Designing an antibody against a bacterial toxin

Target toxin: MHEWDYAFDPNKNAWLIRERGVSFEQIIALIEDGYLIQVLEHHDRKRYPNQLLYEVDVNGYVYVVPVVRVDQTLFLKTIYPSRKATRNRMKGRTS

Starting Fv, with the heavy chain (HC) and light chain (LC) each numbered sequentially: VH: EVQLVESGGGLVQPGGSLRLSCAASGYLIELEPVHWVRQAPGKGLEWVARVKGRSGSTSYNQKFKGRFTLSVDNSKNTAYLQMNSLRAEDTAVYYCARLPVPWWGQGTLVTVSS VL: DIQMTQSPSSLSASVGDRVTITCRSSQSLTSEFGYERLHWYQQKPGKAPKLLIYTASNLGSGVPSRFSGSGSGTDFTLTISSLQPEDFATYFCSQYPSETGTFGQGTKVEIK

Co-folded model of the target and the binder:
Amino acid sequence: MHEWDYAFDPNKNAWLIRERGVSFEQIIALIEDGYLIQVLEHHDRKRYPNQLLYEVDVNGYVYVVPVVRVDQTLFLKTIYPSRKATRNRMKGRTS
Amino acid sequence: EVQLVESGGGLVQPGGSLRLSCAASGYLIELEPVHWVRQAPGKGLEWVARVKGRSGSTSYNQKFKGRFTLSVDNSKNTAYLQMNSLRAEDTAVYYCARLPVPWWGQGTLVTVSS
Amino acid sequence: DIQMTQSPSSLSASVGDRVTITCRSSQSLTSEFGYERLHWYQQKPGKAPKLLIYTASNLGSGVPSRFSGSGSGTDFTLTISSLQPEDFATYFCSQYPSETGTFGQGTKVEIK
């Protein structure tokens, strides 16, 4: 049983599968399996005051997943790769 | 920067009790489970238990069932391992950790001896 | 519960040698999305374990490329292609997640 209730737009999910080869279901499995690396506040808090950025390790590459939390529900907005976050993870997670 | 810091270890007589703390910083323990892993001198790693920070849900290695209890205080971003009825074979370094993408604490030594 | 059997329990090798350690699980560790729930840790005396390989084959951050992992399902291998003096350590395989986390017994690698 998941720690959180997850929600997402099925149409966005279909787009992500087609265009980026990733799915929200895959991301959820990875989060629940312990591959959530870091949670950051959205850098544009004025435009997105309620969004957190989940950094998730997907087979060695870091993807950013903007998330809106409402009580026990996490709404996953999209999934995009991050070259910067991947580089930072490879450099020195152990220090 | 993520850090986990264990505390509360020490010398205790057989039958005694200790409470270990695992204070986290750089991430919220309600997001990922906290694990306890121990290592007796000269021995391998032994998984003890994990607690999920949001729900408080626990899972224990059968070996420790009934003697060890985990809890969390999300307001302090801290997990606790309550150890009761301690035996000499519980002597070990106790680590708290996030797994499998790990942040390990430095460990706290528990010595159970007369 | 899942049992993890690691071999050998110890080995002695020279700098530059190729070293291979195996890990077998009592159940398949393959997730529904195809990644392996099998990880390798290195531990030096007096130190906390350090992640080497996660998901069977992905290098942990800062881990030298002489380390590699392979395998799937129930049979996994850690390889050190050219052993270095700093590789003297104990190596553990581990499976996660399950209801209980499980570690192999460990393999102690000694430099001749």
């Amino acid at each position: 049983m998941h720690e959180w209730d997850y929600a997402f737009d099925p149409n966005k999910n279909a787009w992500l599968i087609r265009e980026r080869g990733v799915s929200f279901e895959q991301i959820i499995a990875l989060i629940e399996d312990g591959y959530l690396i870091q949670v950051l506040e959205h850098h544009d808090r004025k435009r997105y005051p309620n969004q957190l950025l989940y950094e998730v390790d997907v087979n060695g590459y870091v993807y950013v997943v903007p998330v809106v939390r409402v009580d026990q529900t996490l709404f996953l907005k999209t999934i995009y790769p991050s070259r910067k976050a991947t580089r930072n993870r490879m450099k020195g997670r152990t220090s | 920067e993520v850090q986990l810091v264990e505390s509360g270890g020490g010398l205790v007589q057989p039958g005694g009790s200790l409470r270990l703390s695992c204070a986290a910083s750089g991430y919220l323990i309600e997001l990922e489970p906290v694990h306890w892993v121990r290592q007796a001198p000269g021995k391998g790693l032994e998984w003890v238990a994990r607690v999920k920070g949001r729900s408080g849900s626990t899972s224990y290695n059968q070996k420790f069932k009934g003697r060890f209890t985990l809890s969390v205080d999300n307001s302090k971003n801290t997990a606790y391992l309550q150890m009761n009825s301690l035996r000499a074979e519980d002597t070990a370094v106790y680590y708290c950790a996030r797994l499998p993408v790990p942040w390990w604490g430095q460990g706290t030594l528990v010595t159970v001896s007369s | 519960d899942i049992q993890m059997t690691q071999s050998p329990s110890s080995l002695s090798a020279s700098v530059g040698d190729r070293v291979t350690i195996t890990c077998r699980s009592s159940q398949s560790l393959t997730s529904e999305f195809g990644y392996e729930r099998l990880h390798w840790y290195q531990q030096k005396p007096g130190k906390a374990p350090k992640l080497l390989i996660y998901t069977a084959s992905n290098l942990g951050s800062g881990v030298p490329s002489r380390f590699s992992g392979s395998g799937s399902g129930t049979d996994f291998t850690l390889t050190i292609s050219s052993l270095q003096p700093e590789d003297f350590a104990t190596y553990f395989c581990s499976q996660y997640p399950s209801e209980t986390g499980t570690f192999g017994q460990g393999t102690k690698v000694e430099i001749k």

Every structure and every effect on binding described here comes from computation, not experiment.

What do HC E32F, G53L and S55G do to the starting design?

Prediction: The mutant ranks about the same and is not kept. The pose shifts, and F32 in CDR-H1 lies against target L36 instead of G34. In CDR-H2, L53 gains packing and a backbone hydrogen bond with target W4, but G55 gives up serine's hydrogen bonds to target E3. Gains and losses may cancel.

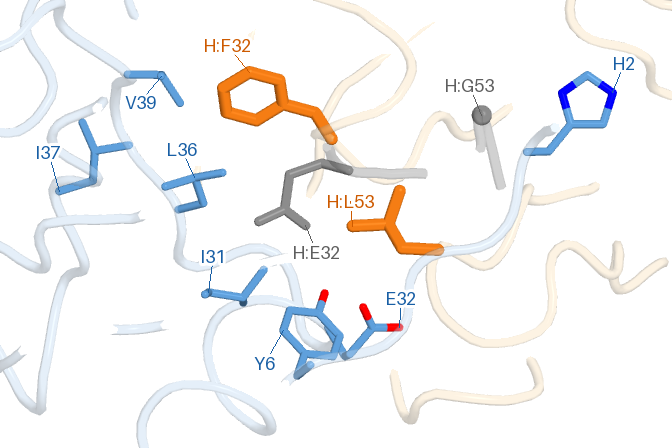
HC G53L and E32F near target E32, L36 and V39, with the old binder laid onto the new pose; old side chains are gray, new ones orange and target residues blue. The close-ups each come from a single predicted structure, whose polar contacts are dashed; the text follows the consensus of the predictions, so the two can differ.

How do HC R98Y and V101L fare with LC Y35R?

Prediction: The modelled interface deteriorates sharply, and no reliable pose emerges. In CDR-H3, R98 had hydrogen-bonded to the backbone of target L36 and I37, and V101 touched target Y35. LC Y35 had packed against helix residues L30 and D33 of the target. Losing arginine's donors or the aromatic ring could be responsible.

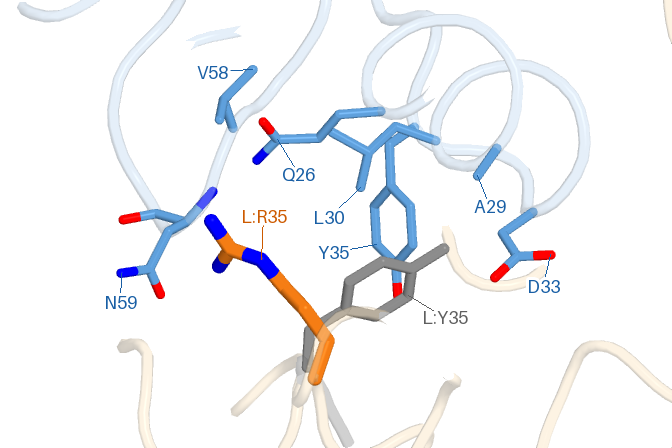
LC Y35R, overlaid on the earlier pose, near target L30 and D33.

What follows from HC S55T with LC R37K and N58T?

Prediction: The mutations are tolerated, but the starting design remains the current lead. Hydrogen bonds from these positions to target E3 and N59 fade, as does the salt bridge to target D33. None seems indispensable, though a new bond from HC R54 to the target E3 backbone may compensate.

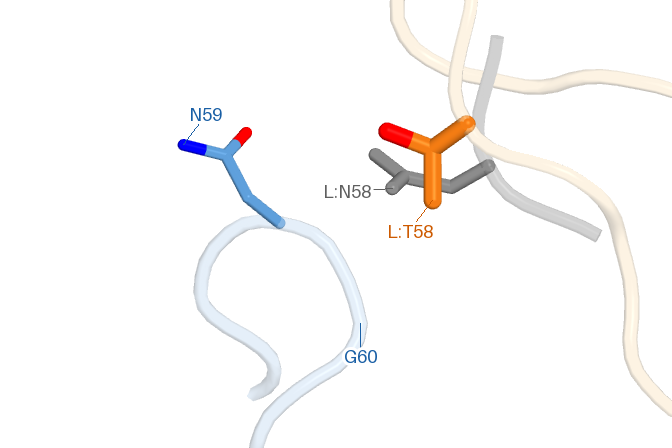
LC N58T beside target N59 and G60.

What happens with HC R54S, HC S55H and LC F33T?

Prediction: This mutant is far inferior by the score and cannot be placed with confidence. HC R54 had rested on target E3, W4 and Q72, beside S55, while LC F33 in CDR-L1 covered target E25, Q26 and A29. Serine and threonine are probably too small to cover those surfaces.

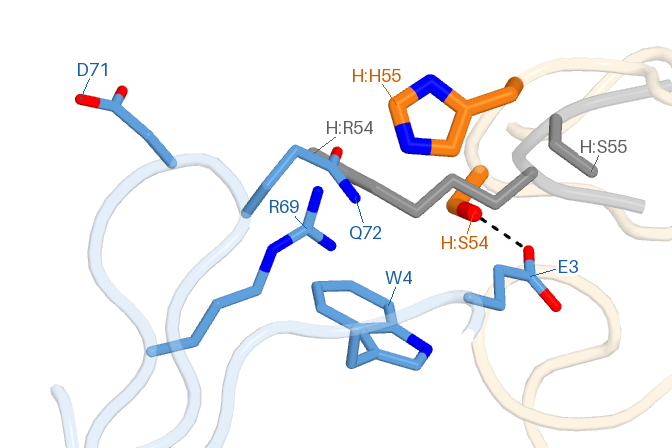
HC R54S and S55H near target E3, W4 and Q72.

How does CDR-H3 respond to HC P100D and V101Y?

Prediction: The pair is expected to diminish binding greatly, and the pose becomes uncertain. Both original residues contacted target Y35, and P100 also touched G34. Aspartate replaces a rigid nonpolar ring with a charge near target D33, while tyrosine may crowd the site.

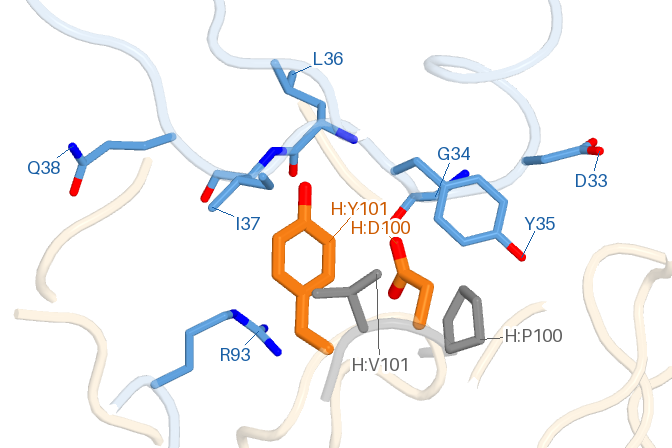
HC P100D and V101Y, overlaid on the earlier pose, near target D33, G34 and Y35.

What is the effect of HC V101S with LC Y54F and P97F?

Prediction: The mutant ranks much worse, without a dependable pose. Serine offers target Y35 less nonpolar surface, framework LC F54 lacks the hydroxyl that bonded to target D57, and LC F97 adds bulk where proline met target D33. Any of these could contribute.

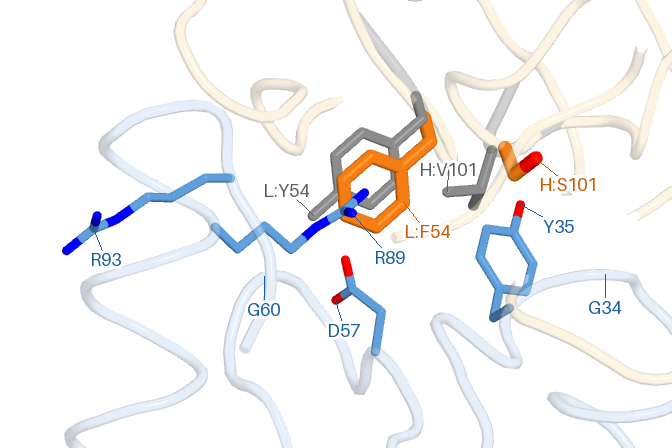
LC Y54F and HC V101S near target Y35 and D57.

What comes of HC E32M and G53W with LC S61R?

Prediction: The ranking hardly moves, and the mutant is set aside. HC M32 still touches target G34, and HC W53 only grazes target E3. LC R61 loses serine's hydrogen bonds to the backbone of target R89 and R93, perhaps offset by new HC L28 packing against target L36 and V39.

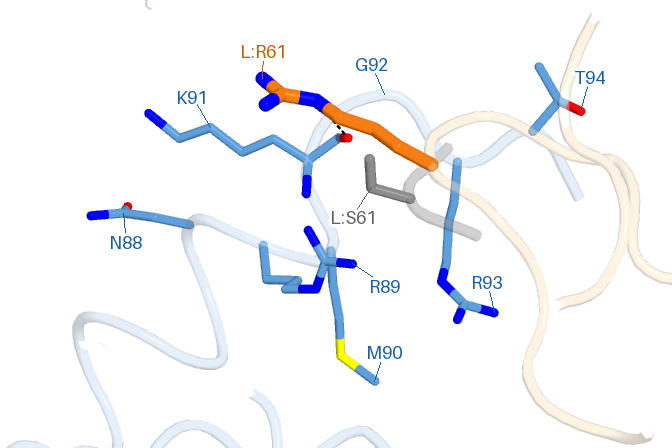
LC S61R near target N88, R89, K91 and R93.

How do HC L31M and R98M perform with LC Y35N?

Prediction: They are predicted to be very damaging, leaving the pose unresolved. HC L31 had contacted target V39, which methionine could plausibly still do. Likelier causes are that M98 cannot donate side-chain hydrogen bonds to the target backbone and that LC N35 has no ring to cover target L30.

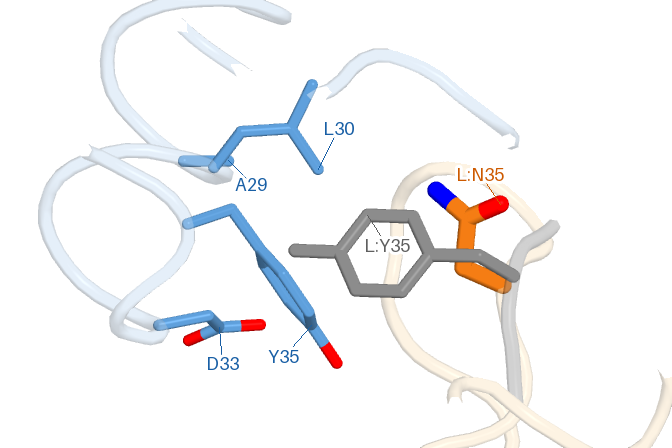
LC Y35N, overlaid on the earlier pose, near target L30 and D33.

What about HC L31F and V101L with LC E99D?

Prediction: The modelled interface improves, and this mutant becomes the current lead. Where leucine reached only target V39, HC F31 also meets W4, L52 and Y54, a hydrophobic patch that suits an aromatic ring. HC L101 moves from target Y35 to M90, and LC residue 99 has no steady contact before or after. Broader nonpolar packing is the likely explanation, though no single mutation can be credited.

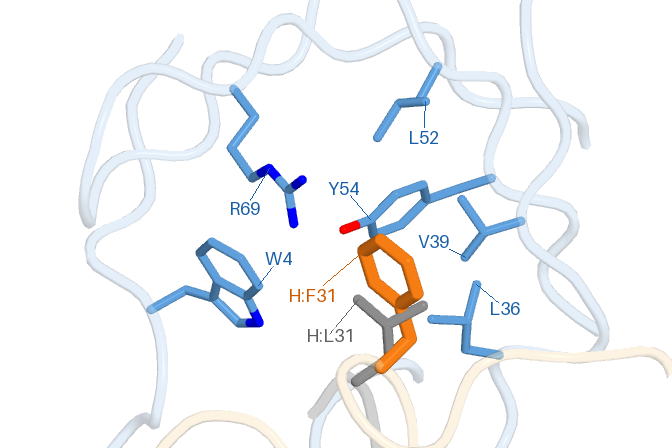
HC L31F among target W4, V39, L52 and Y54.

Where do HC L101Y and LC Y54F leave this design?

Prediction: The mutant falls far below the current lead by the score. HC Y101 adds to leucine's M90 contact by reaching target Y35 and I37, but LC F54 loses the hydrogen bonds to target D57 and R89. HC G26 also loses a backbone bond to target Q38. Extra packing apparently cannot make up for the lost polar contacts.

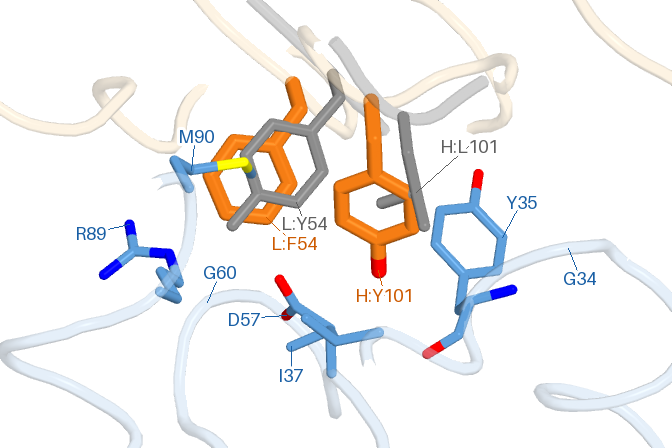
LC Y54F and HC L101Y near target Y35, D57, R89 and M90.

What results from HC R54G and R98L with LC R37K?

Prediction: The mutant ranks worse. HC G54 bonds through its backbone to target E3 but abandons arginine's contacts with W4, D71 and Q72. HC L98 no longer holds the backbone of target L36 and I37, and LC K37 loses the D33 salt bridge. Since R37K was tolerated earlier, the HC mutations are the stronger suspects.

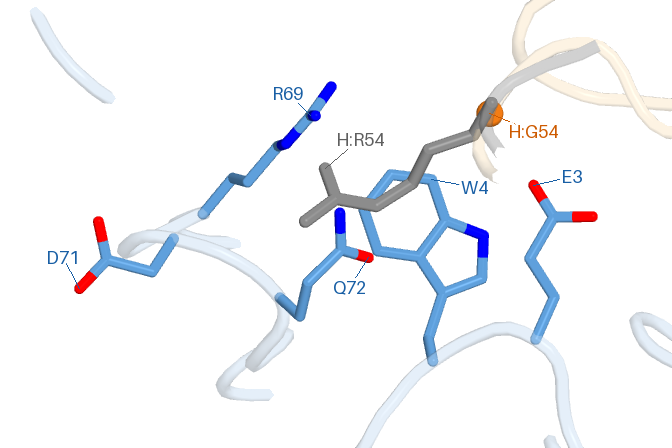
HC R54G near target E3, W4, D71 and Q72.

How does HC L101Q combine with LC Y35F and R37H?

Prediction: The ranking is essentially level, so the current lead stays. HC Q101 exchanges packing on target M90 for hydrogen bonds to R89 and the G34 backbone. LC H37 trades its salt bridge for contacts with target D33 and Y35. LC F35 loses its hydrogen bonds but still covers target L30, suggesting that the ring matters more than the hydroxyl.

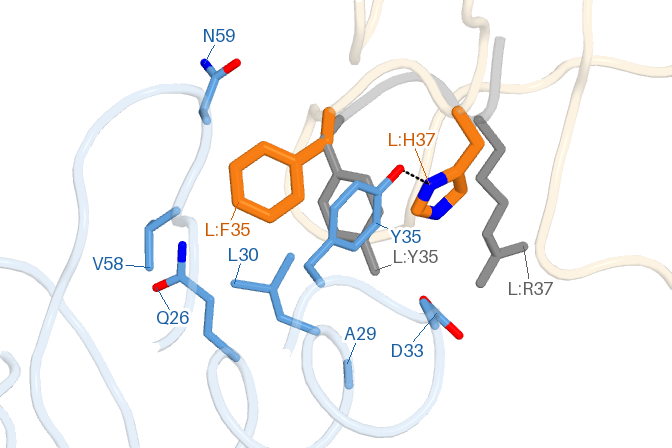
LC Y35F and R37H near target L30, D33 and Y35.

What do HC R54H and R98P do alongside LC N58Y?

Prediction: Modelled binding is greatly diminished, and no convincing pose is found. Histidine has less reach than arginine toward target D71 and Q72, and proline cannot donate hydrogen bonds to the backbone of target L36 and I37. LC Y58 also puts a bulky ring where asparagine bonded to target N59.

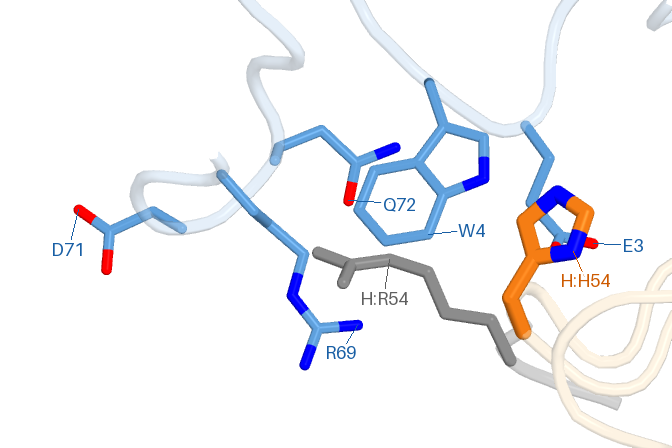
HC R54H, overlaid on the earlier pose, near target W4, D71 and Q72.

What is the outcome of HC E32F and K52F with LC E36N?

Prediction: They are tolerated without advantage and are not carried forward. HC F32 extends from target L36 along I37, Q38 and V39, but neighbouring F31 loses target W4 and Y54, possibly cancelling the gain. HC F52 touches target E3 as lysine did, and LC residue 36 stays peripheral.

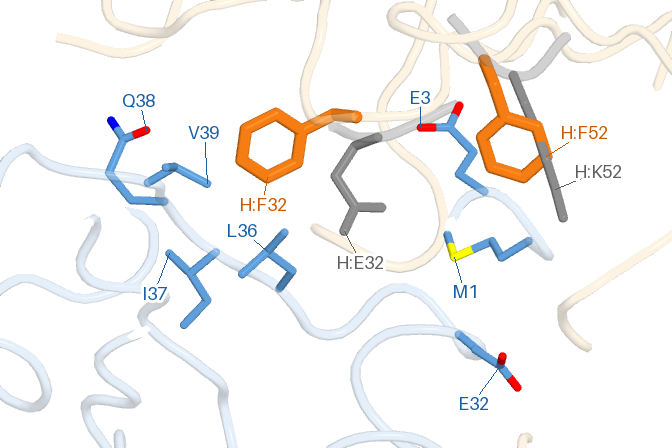
HC E32F and K52F near target E3, L36, I37, Q38 and V39.

How do HC P100Y and LC F33R fare?

Prediction: The modelled interface deteriorates severely, with no trustworthy pose. Tyrosine may be too large for proline's place against target G34 and Y35. Arginine might complement target E25 in charge, but it removes the flat ring that lay across the target helix at Q26 and A29.

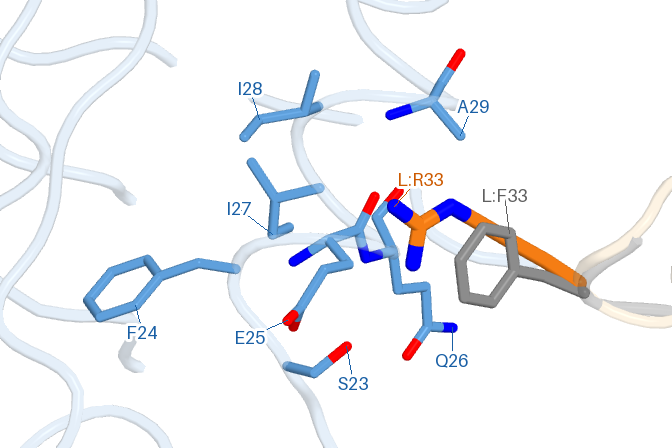
LC F33R, overlaid on the earlier pose, near target E25, Q26 and A29.

What happens when HC E32F is paired with HC P33K?

Prediction: The mutant is superior by the score and takes over as the current lead. F32 again spans target L36 to V39. K33 hydrogen-bonds to the backbone of target E32, where proline made no steady contact, and brings positive charge to an acidic area. E32F gave no gain with other partners, so the lysine or the combination may be what helps.

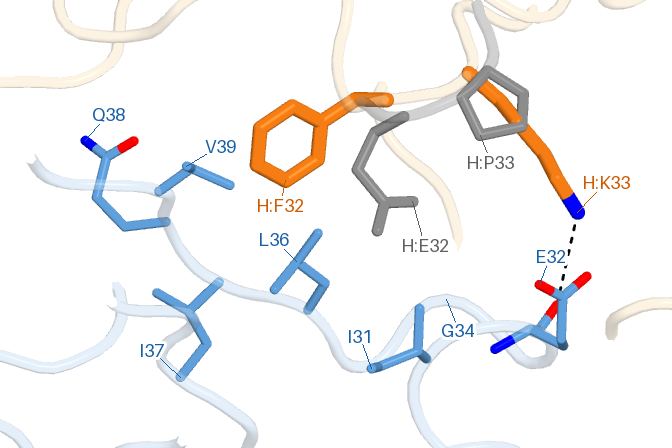
HC E32F and P33K near target E32, L36, I37, Q38 and V39.

What does HC K52F do together with LC Y96I and P97S?

Prediction: The set is predicted to be advantageous, and all its mutations enter the current lead. HC F52 reaches target W4 as well as E3, while the CDR-L3 mutations withdraw packing from target D33. Salt bridges appear from HC K33 to target E32 and from HC R50 to target E3. These may explain the gain, since K52F did not help in an earlier combination.

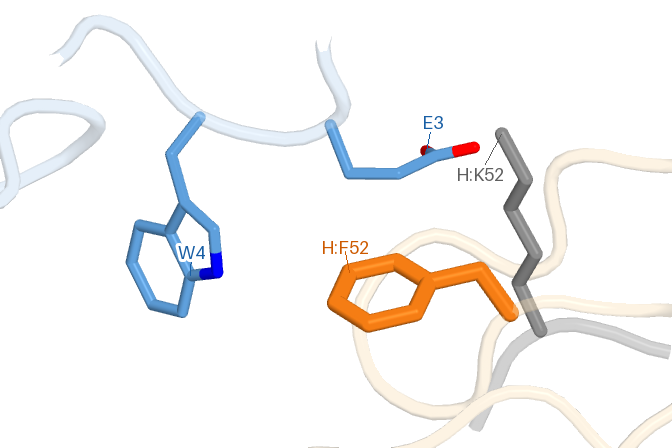
HC K52F beside target E3 and W4.

What is the effect of HC L28I and P102G with LC T30L?

Prediction: The mutant ranks about the same and is not adopted. HC position 28 and LC position 30 make no steady target contact with either side chain. HC G102 gives up proline's contact with target M90, which appears dispensable, although HC S55 gains a hydrogen bond to target E3.

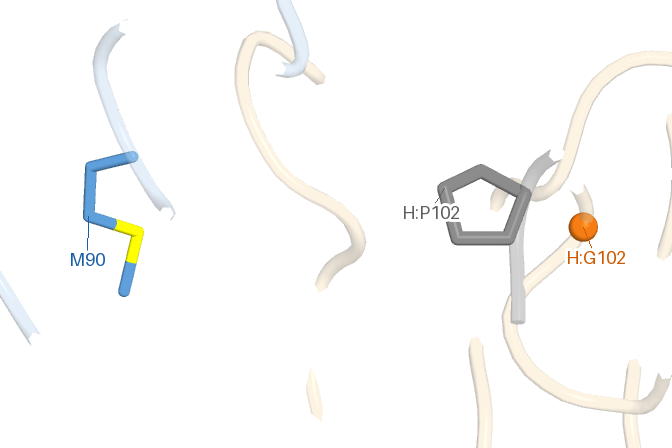
HC P102G beside target M90.

The best design carries HC L31F, E32F, P33K, K52F and V101L with LC Y96I, P97S and E99D. It ranks far better than the start, and its interface is modelled with confidence.

Final Fv: VH: EVQLVESGGGLVQPGGSLRLSCAASGYLIEFFKVHWVRQAPGKGLEWVARVFGRSGSTSYNQKFKGRFTLSVDNSKNTAYLQMNSLRAEDTAVYYCARLPLPWWGQGTLVTVSS VL: DIQMTQSPSSLSASVGDRVTITCRSSQSLTSEFGYERLHWYQQKPGKAPKLLIYTASNLGSGVPSRFSGSGSGTDFTLTISSLQPEDFATYFCSQISSDTGTFGQGTKVEIK

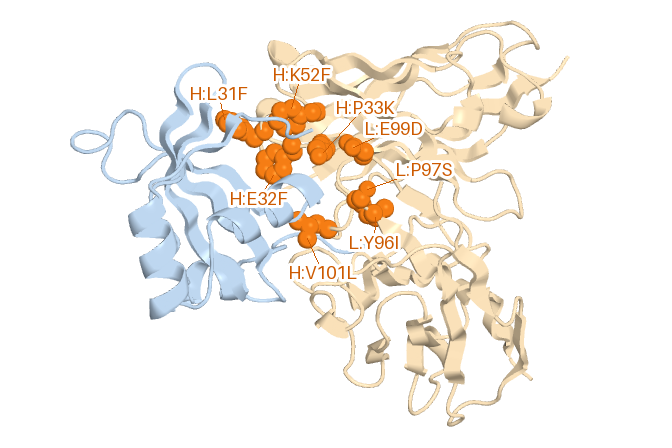
The whole final complex, with the target pale blue, the binder pale orange and side chains that differ from the start as orange spheres.

For this target, the predictions favor aromatic rings at HC 31 and 32, over target L36 to V39, L52 and Y54, and at HC 52 beside target W4. They favor positive side chains at HC 33 and 50, facing target E32 and E3, and a leucine at HC 101 against target Y35, I37 and M90.

They also favor keeping HC R98 on the backbone of target L36 and I37, HC R54 by target W4 and D71, and compact HC P100 against target G34 and Y35. The target helix appears to want rings at LC 33 and 35, and target D57 the hydroxyl of LC Y54. Avoid replacing those arginines, stripping those rings or that hydroxyl, or putting tyrosine at HC 100 or 101. Each such mutation appeared only in mutants that ranked worse, though always in company, so its individual cost remains an inference.